The binder covers a largely helical patch on the bacterial ribonuclease VapC, where exposed hydrophobic side chains lie among charged ones and backbone groups offer hydrogen bonds.

Target sequence: MTGWLLDTNILSELRRPRPEPRVQSFVAAQALESLFVSAVTLAEIRFGIEQVTDAGKRADLSDWLDTRIRPMFGPRVLPVSEDVMLKWRLMVEEGRRTGHTFSQPDLLIAATAALHGLTVVTRDTSGFVKARVRVLDPWQPRDGERCLTGGAAHPVRHRSPSRQRARFT

Starting design, a 73-residue minibinder: MMSLREALEIIKEKMEEELKKMPPSHPNYRFVQAVLSIVTELLKAPDEEIEDNLSAMDKIFIIQFVKNYIEKE

The two are predicted to dock like this:
């Protein structure tokens, strides 16, 4: 069974009134026990909620987190453990040797995926490809999935701003 | 032919049965509790409004419940 580590942009997409059908279909098709989320992703969501100035919108987003996200994932919220931190530290060192700059939240997510043998599911694939972890962009047609295997250094699609995660309107 | 309301009412009964079997510490307890709440709220609407009130996220909850607690039996 393939396990999927869902990034913030997947969860934000599913909150939209009309999410991309490919994203909705992808998530709906997976076994529930194969769907994971990182504690880093939950922290990014909580940070985004704290940045919302409208109290009503903050309450709606907090309700969504507590009544949809937390119940969906339950025990499949993966912590930033000592082993995750070691994996992350080794990735930081590898990036230093190869000249790659990483977003640190993304690198912690990549380390979580590597430790647990999961595929990262995200629209913003380039950092995860550079971190040499398996990644899937569900906005793209399913042909030509890209995972890190010895030569998969290319972004799988156009870059979108990875800093848009945990931003809400 | 079964209406969407009738299907949701049957699924709701299964959700209630599953919660009775589960200790609150069960890993899926909160999931089943959440989907029951979703369906209960949907059923308060008139038949013609139910589908319009069904968000993409709520569809995923219901699909996942059906796959794990109805189709796996």
């Amino acid at each position: 069974m393939t396990g999927w580590l869902l990034d913030t942009n997947i969860l934000s997409e599913l909150r939209r009134p009309r999410p991309e059908p490919r994203v909705q279909s992808f998530v709906a098709a997976q076994a529930l026990e194969s769907l994971f989320v990182s504690a880093v992703t939950l922290a990014e969501i909580r940070f985004g909620i704290e940045q919302v100035t409208d109290a009503g919108k903050r309450a709606d987003l907090s309700d969504w987190l507590d009544t949809r996200i937390r119940p969906m994932f339950g025990p499949r919220v993966l912590p930033v453990s000592e082993d995750v931190m070691l994996k992350w530290r080794l990735m930081v060192e590898e990036g230093r040797r190869t000249g790659h700059t990483f977003s640190q939240p993304d690198l912690l997510i990549a380390a979580t995926a590597a430790l647990h043998g999961l595929t990262v599911v995200t629209r913003d694939t380039s950092g995860f490809v550079k971190a040499r972890v398996r990644v899937l962009d569900p906005w793209q047609p399913r042909d030509g999935e890209r995972c890190l295997t010895g030569g998969a250094a290319h972004p799988v699609r156009h870059r979108s701003p990875s800093r848009q995660r945990a931003r809400f309107t | 032919m079964m209406s969407l309301r009738e299907a949701l009412e049957i699924i709701k009964e299964k959700m209630e049965e599953e919660l009775k079997k589960m200790p609150p510490s069960h890993p899926n307890y909160r999931f089943v509790q959440a989907v029951l709440s979703i369906v209960t709220e949907l059923l308060k609407a008139p038949d013609e409004e139910i589908e319009d009130n069904l968000s993409a996220m709520d569809k995923i909850f219901i699909i996942q419940f059906v796959k794990n607690y109805i189709e796996k039996e």

The binder's fourth helix lies across target Leu14, Val27, Ala28 and Met72, while its second helix meets target Leu32, Arg68 and Pro71. All structures and binding changes described here come from computation, and none has been measured. Each mutant is made from the best design so far, called the current lead, and compared with it.

## Q64H

Binder Gln64, in the fourth helix, hydrogen-bonds to the backbone of target Ala28, Gln30 and Leu32 and rests against the Leu32 side chain. Histidine here is predicted to stabilize the complex, and this mutant becomes the current lead. His64 bonds to the backbone of target Val27 and Gln30 and still meets Leu32. Its ring may supply hydrogen bonds with less flexibility than glutamine.

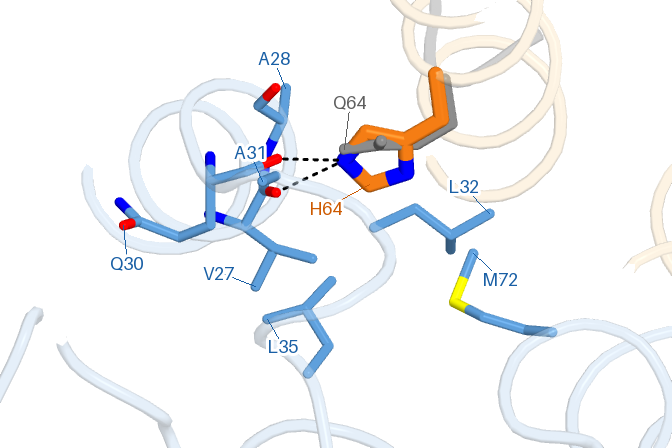
Q64H near target Val27, Ala28, Gln30 and Leu32, with the old side chain gray, the new one orange and target residues blue. Here and below, any dashes link polar atoms that lie close in one sampled model; a bond that most other predictions lack is treated as absent in the text.

## I38R/D58N

Both binder positions face target Arg68: Ile38 leans on it from the second helix, and Asp58 forms a salt bridge from the fourth. The pair is computed to be strongly unfavorable. No reliable binding mode emerges. Removing a negative partner while adding a positive neighbor probably makes Arg68 hard to accommodate.

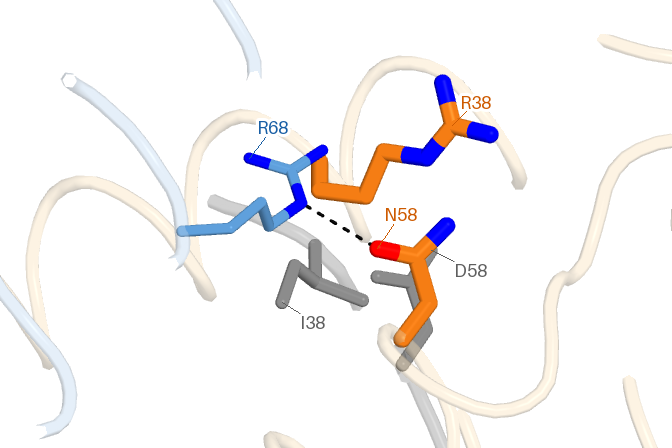
I38R/D58N beside target Arg68.

## A56P

Binder Ala56, early in the fourth helix, touches target Pro19 and Gln24. With proline, predicted binding is essentially unchanged, so the lead stays. Pro56 retains only the Pro19 contact. Proline is compact and often tolerated near the start of a helix, which may explain this.

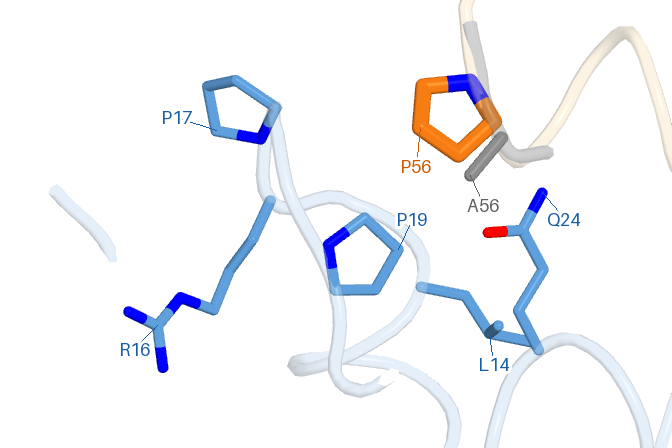
A56P with target Leu14, Pro19 and Gln24.

## A56R

The same binder alanine, next to target Pro19 and Gln24, becomes arginine. The result is a large predicted loss. Arg56 keeps both neighbors, but binder Ile60 separates from target Met72, suggesting that a long, charged side chain here disturbs how the helix sits.

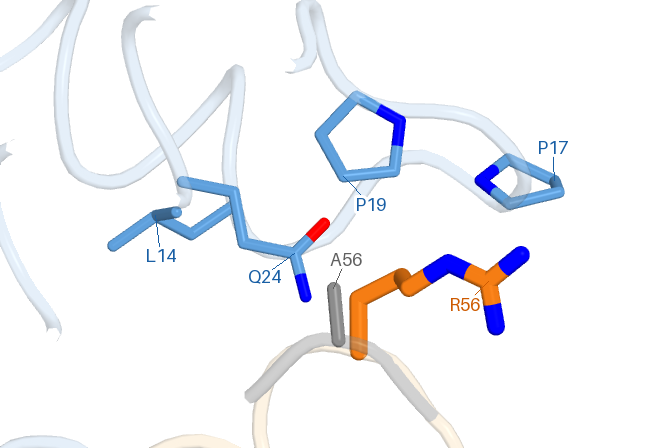
A56R with target Pro17, Pro19 and Gln24.

## I63D

Binder Ile63, in the fourth helix, covers target Ala28. Aspartate is predicted to destabilize the complex severely. It finds no lasting partner, binder Met57 and Ile60 leave target Met72, and binder Arg30 leaves target Pro71. A short, charged group seems a poor cover for this nonpolar spot.

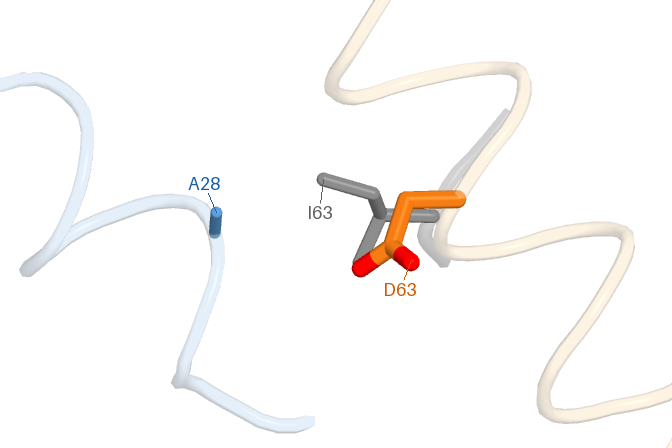
I63D beside target Ala28.

## A34Y/M57Q

Binder Ala34, in the second helix, sits against target Pro71, and binder Met57 reaches target Leu14, Arg68 and Met72. The predicted effect is strongly negative. The binder cannot be placed with confidence. Tyrosine may crowd Pro71, or glutamine may be too polar for the methionine's site; the two effects cannot be separated.

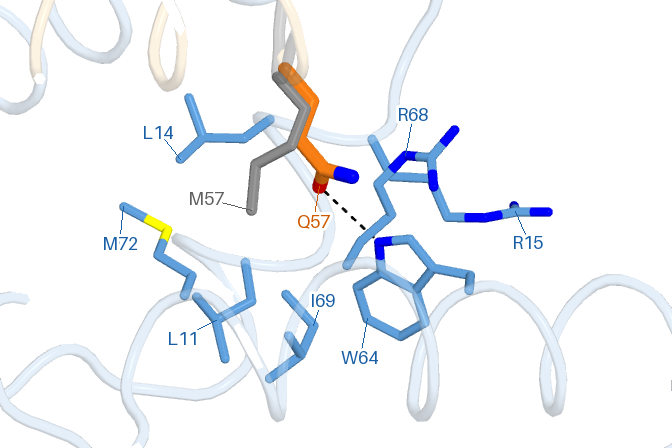
M57Q among target Leu14, Trp64, Arg68 and Met72.

## A56Y/D58E

Binder Ala56 borders target Pro19 and Gln24, while binder Asp58 pairs with target Arg68. Together the substitutions give a large predicted loss. Glu58 preserves the salt bridge and Tyr56 adds contacts with target Pro17 and Arg18, but binder Ile60 loses target Leu14, Val27 and Met72. Either larger side chain could be levering the helix away from the hydrophobic patch.

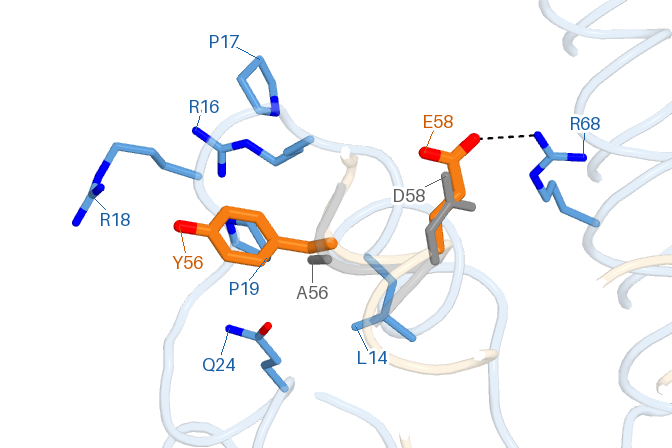
A56Y/D58E with target Pro17, Arg18, Pro19, Gln24 and Arg68.

## R30V/I60W

Binder Arg30 lies against target Pro71, and binder Ile60 nestles among target Leu14, Gln24, Val27, Ala28 and Met72. This mutant is computed to be unfavorable. Val30 still touches Pro71, and Trp60 reaches further in, to target Leu6, Leu11, Leu35 and Phe73. Meanwhile, binder His64 loses its bond to target Gln30, and binder Met57 leaves target Met72. Deeper burial may come at the expense of the surrounding fit, though the valine could contribute.

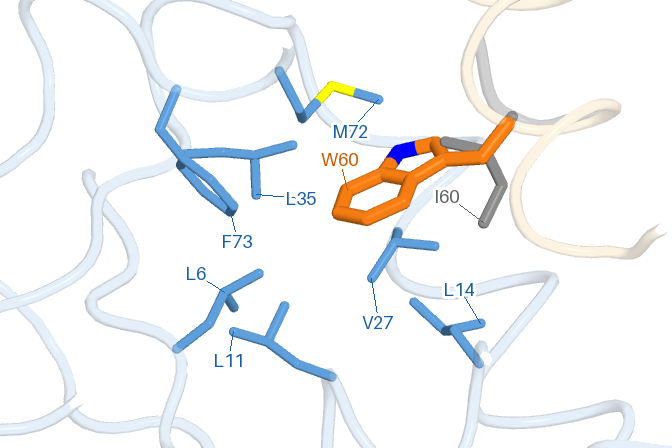
I60W among target Leu6, Leu11, Leu14, Val27, Leu35, Met72 and Phe73.

## F61E

Binder Phe61, in the fourth helix, lies over target Arg68 and Met72. Glutamate is predicted to destabilize the complex greatly. It forms a salt bridge with Arg68 but abandons Met72, and binder Pro27, Arg30 and Phe31 lose their target contacts. The new charge pair apparently cannot replace coverage of the methionine.

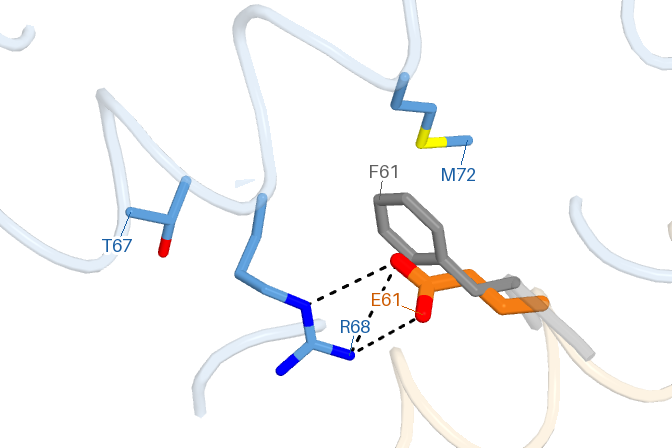
F61E beside target Arg68 and Met72.

## I60Y

Tyrosine replaces binder Ile60, which sits in the hollow around target Leu14, Val27, Ala28 and Met72. The predicted loss is large. Tyr60 keeps Val27 and Met72 but shifts toward target Leu32 and Leu35, and binder His64 and Lys67 give up some of their bonds to the target backbone. As with tryptophan, a bulky ring seems to displace its neighbors.

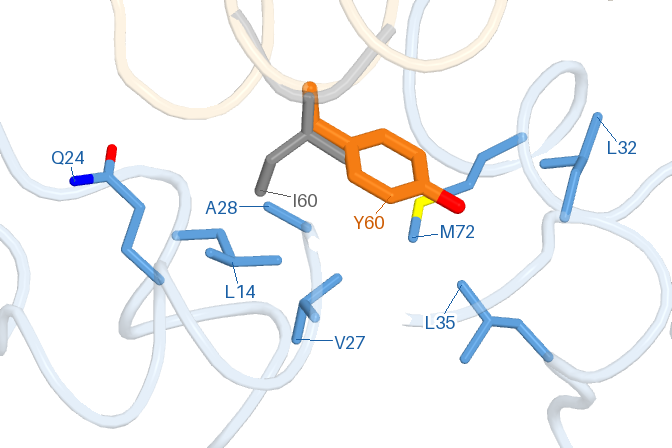
I60Y with target Leu14, Val27, Leu32, Leu35 and Met72.

## R30H/F61H

Histidines replace binder Arg30, which touches target Pro71, and binder Phe61, which covers target Arg68 and Met72. The predicted effect is neutral, and neither is kept. His30 only grazes Pro71, while His61 stays on Met72 and hydrogen-bonds to the Arg68 backbone. That bond may offset the contacts lost between binder Met57 and target Arg68, and between binder Ile60 and target Met72.

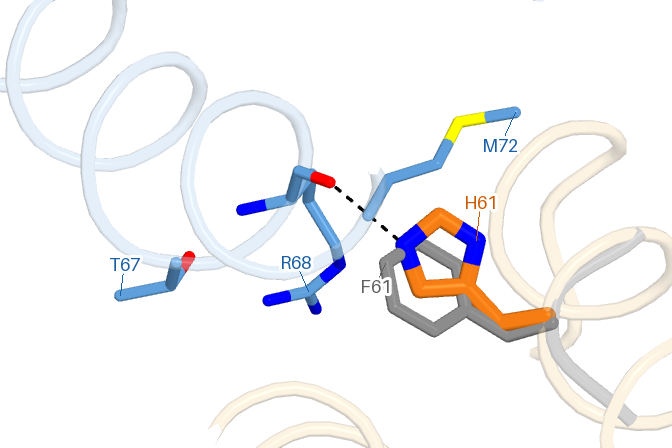
F61H beside target Arg68 and Met72.

## F61M/N68K

Binder Phe61 rests on target Arg68 and Met72, and binder Asn68, further along the helix, just brushes target Leu32 and Glu33. The combination is computed to be favorable and becomes the current lead, retaining Q64H. Met61 holds the phenylalanine's contacts, and binder Lys68 lies along Glu33 in a salt bridge. Binder His64 gains target Ala28, though a few contacts lapse, including binder Ala56 with target Gln24. The added charge pair and a more adaptable hydrophobic side chain could each help; neither is tested alone.

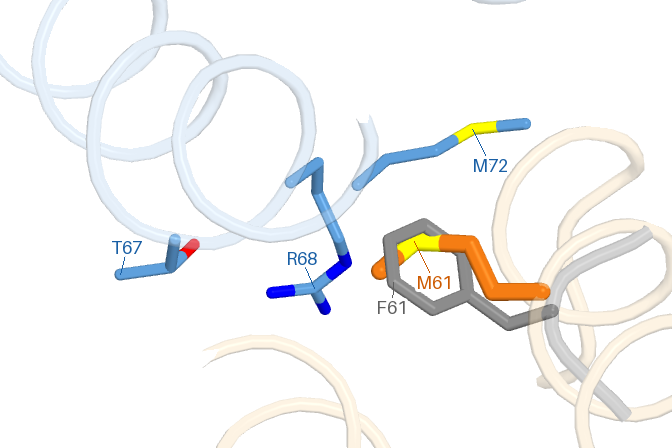
F61M beside target Arg68 and Met72.

## A56V/M57R

In the new lead, binder Ala56 touches target Pro19, and binder Met57 spans target Leu14, Arg68 and Met72. The substitutions bring a predicted loss. Val56 reaches both Pro19 and target Gln24, but Arg57 trades the methionine's partners for target Trp64 and brings its charge close to Arg68. Repulsion and lost hydrophobic contact are plausible causes, although valine's share is unknown.

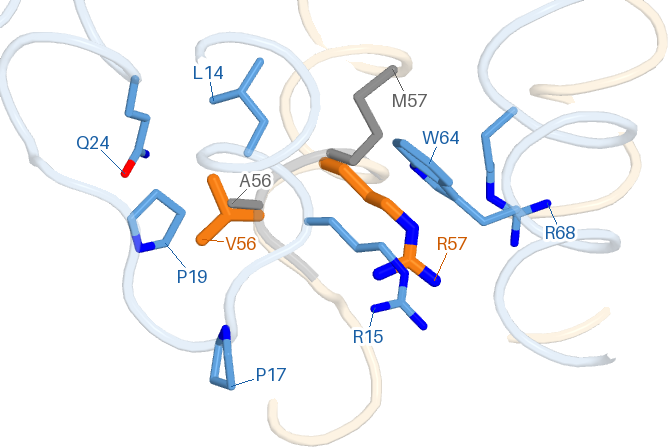
A56V/M57R with target Leu14, Pro19, Gln24, Trp64 and Arg68.

## I60L

Binder Ile60 now contacts target Leu14, Gln24 and Val27. Leucine makes no appreciable difference to predicted binding and is not adopted. It exchanges Gln24 for target Ala28, while binder Met57 slips off Leu14. An aliphatic side chain of the same size seems to fill the hollow equally well.

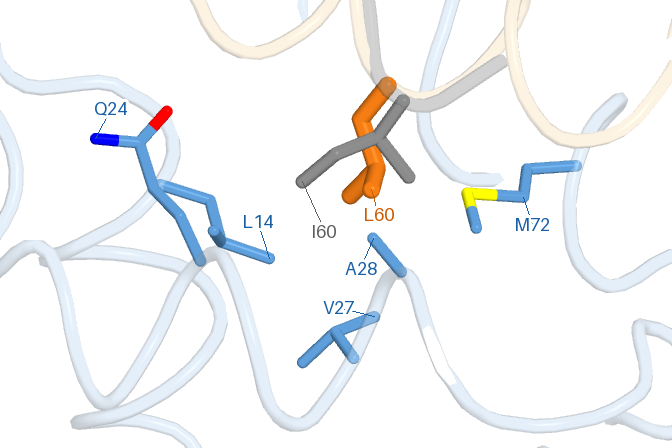
I60L with target Leu14, Gln24, Val27 and Ala28.

## N28L/A56P

Binder Asn28, in the second helix, skims target Arg76, and binder Ala56 meets target Pro19. The pair is computed to be neutral, leaving the lead as it is. Leu28 makes only glancing contact with target Leu32 and Arg76, and Pro56 stays on Pro19. Position 28 is probably too peripheral to add much.

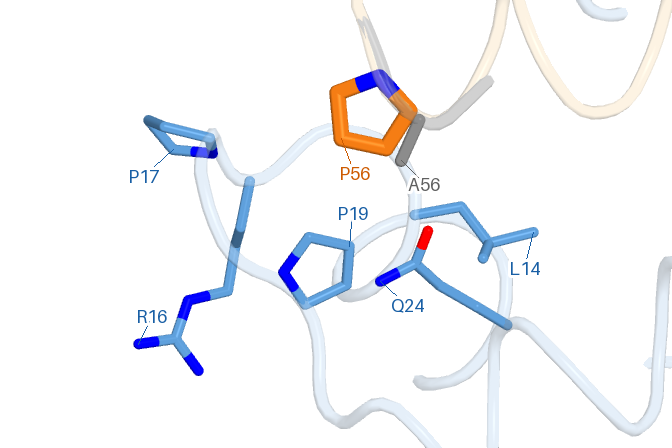
A56P with target Pro17, Pro19 and Gln24.

## D58Y/K59S

Binder Asp58 forms its salt bridge with target Arg68, and binder Lys59 lightly touches target Gln24. The predicted effect is negative. Tyr58 lies against Arg68 without a charge to pair with it, and Ser59 remains marginal. The missing salt bridge is the likelier cause, although the serine is not tested separately.

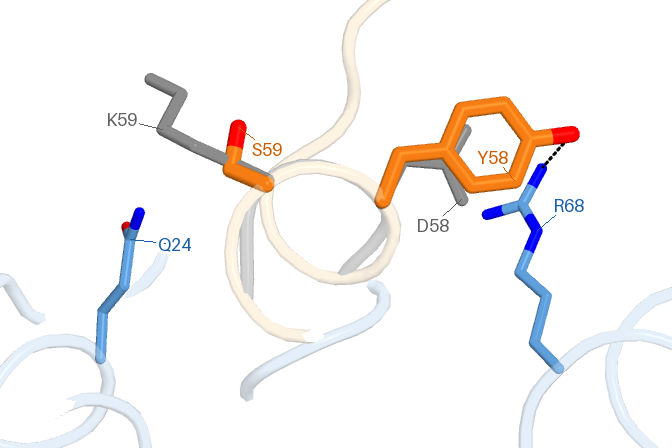
D58Y/K59S with target Gln24 and Arg68.

## P27V

Binder Pro27, in a loop, makes only faint contact with target Pro75. Valine yields neither a predicted gain nor a loss and is not carried forward. It settles against Pro75, but this contact at the rim seems to matter little.

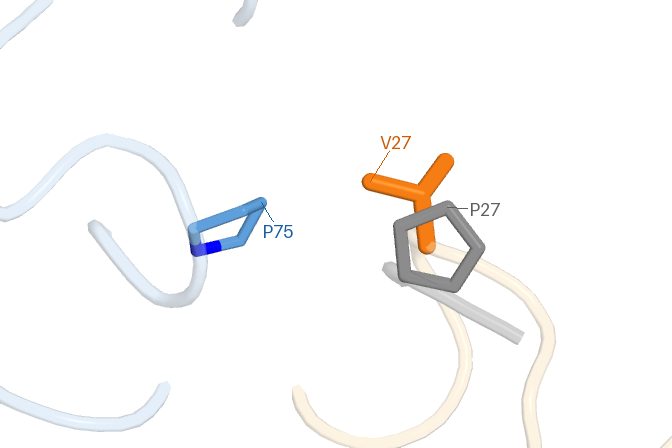
P27V beside target Pro75.

## The resulting design

The best design overall is Q64H/F61M/N68K. It is predicted to bind better than the starting design, and its interface is modelled with confidence.

Final sequence: MMSLREALEIIKEKMEEELKKMPPSHPNYRFVQAVLSIVTELLKAPDEEIEDNLSAMDKIMIIHFVKKYIEKE

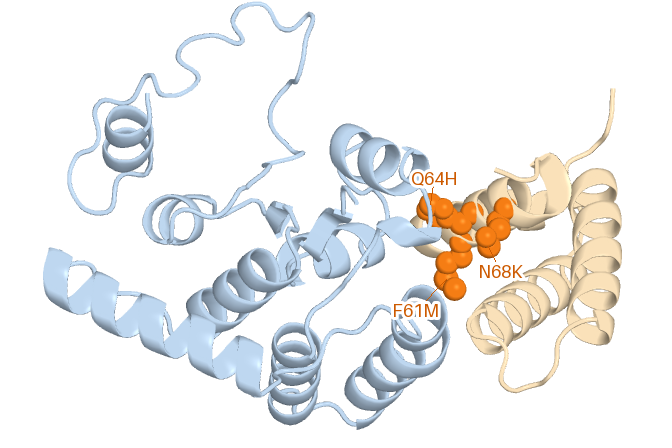
The final complex, with the target pale blue, the binder pale orange and side chains that differ from the start as orange spheres.

## What this surface wants

The predictions favor a fourth helix that fits snugly over target Leu14, Val27 and Met72. Binder position 60 suits isoleucine or leucine rather than a large aromatic ring. Position 61 should cover target Met72, as methionine, phenylalanine and histidine do, and position 63 prefers isoleucine to aspartate. Methionine is the safest choice at 57, although its replacements are only tested in pairs.

Around this core, the predictions favor histidine at binder position 64 for bonding to the target backbone, with binder Lys67 retained for the same role. Charge pairing appears useful at either side, with binder Asp58 facing target Arg68 and binder Lys68 facing target Glu33, though neither is isolated. Binder Phe31, Ala34 and Ile38 supply the second helix's contacts, and position 56 is best kept compact, as alanine or proline.

The things to avoid are positive charge near target Arg68, acidic side chains at binder positions 61 and 63, and extra bulk at 56 or 60. Reaching more of the target brings no predicted gain when it unsettles the contacts already there.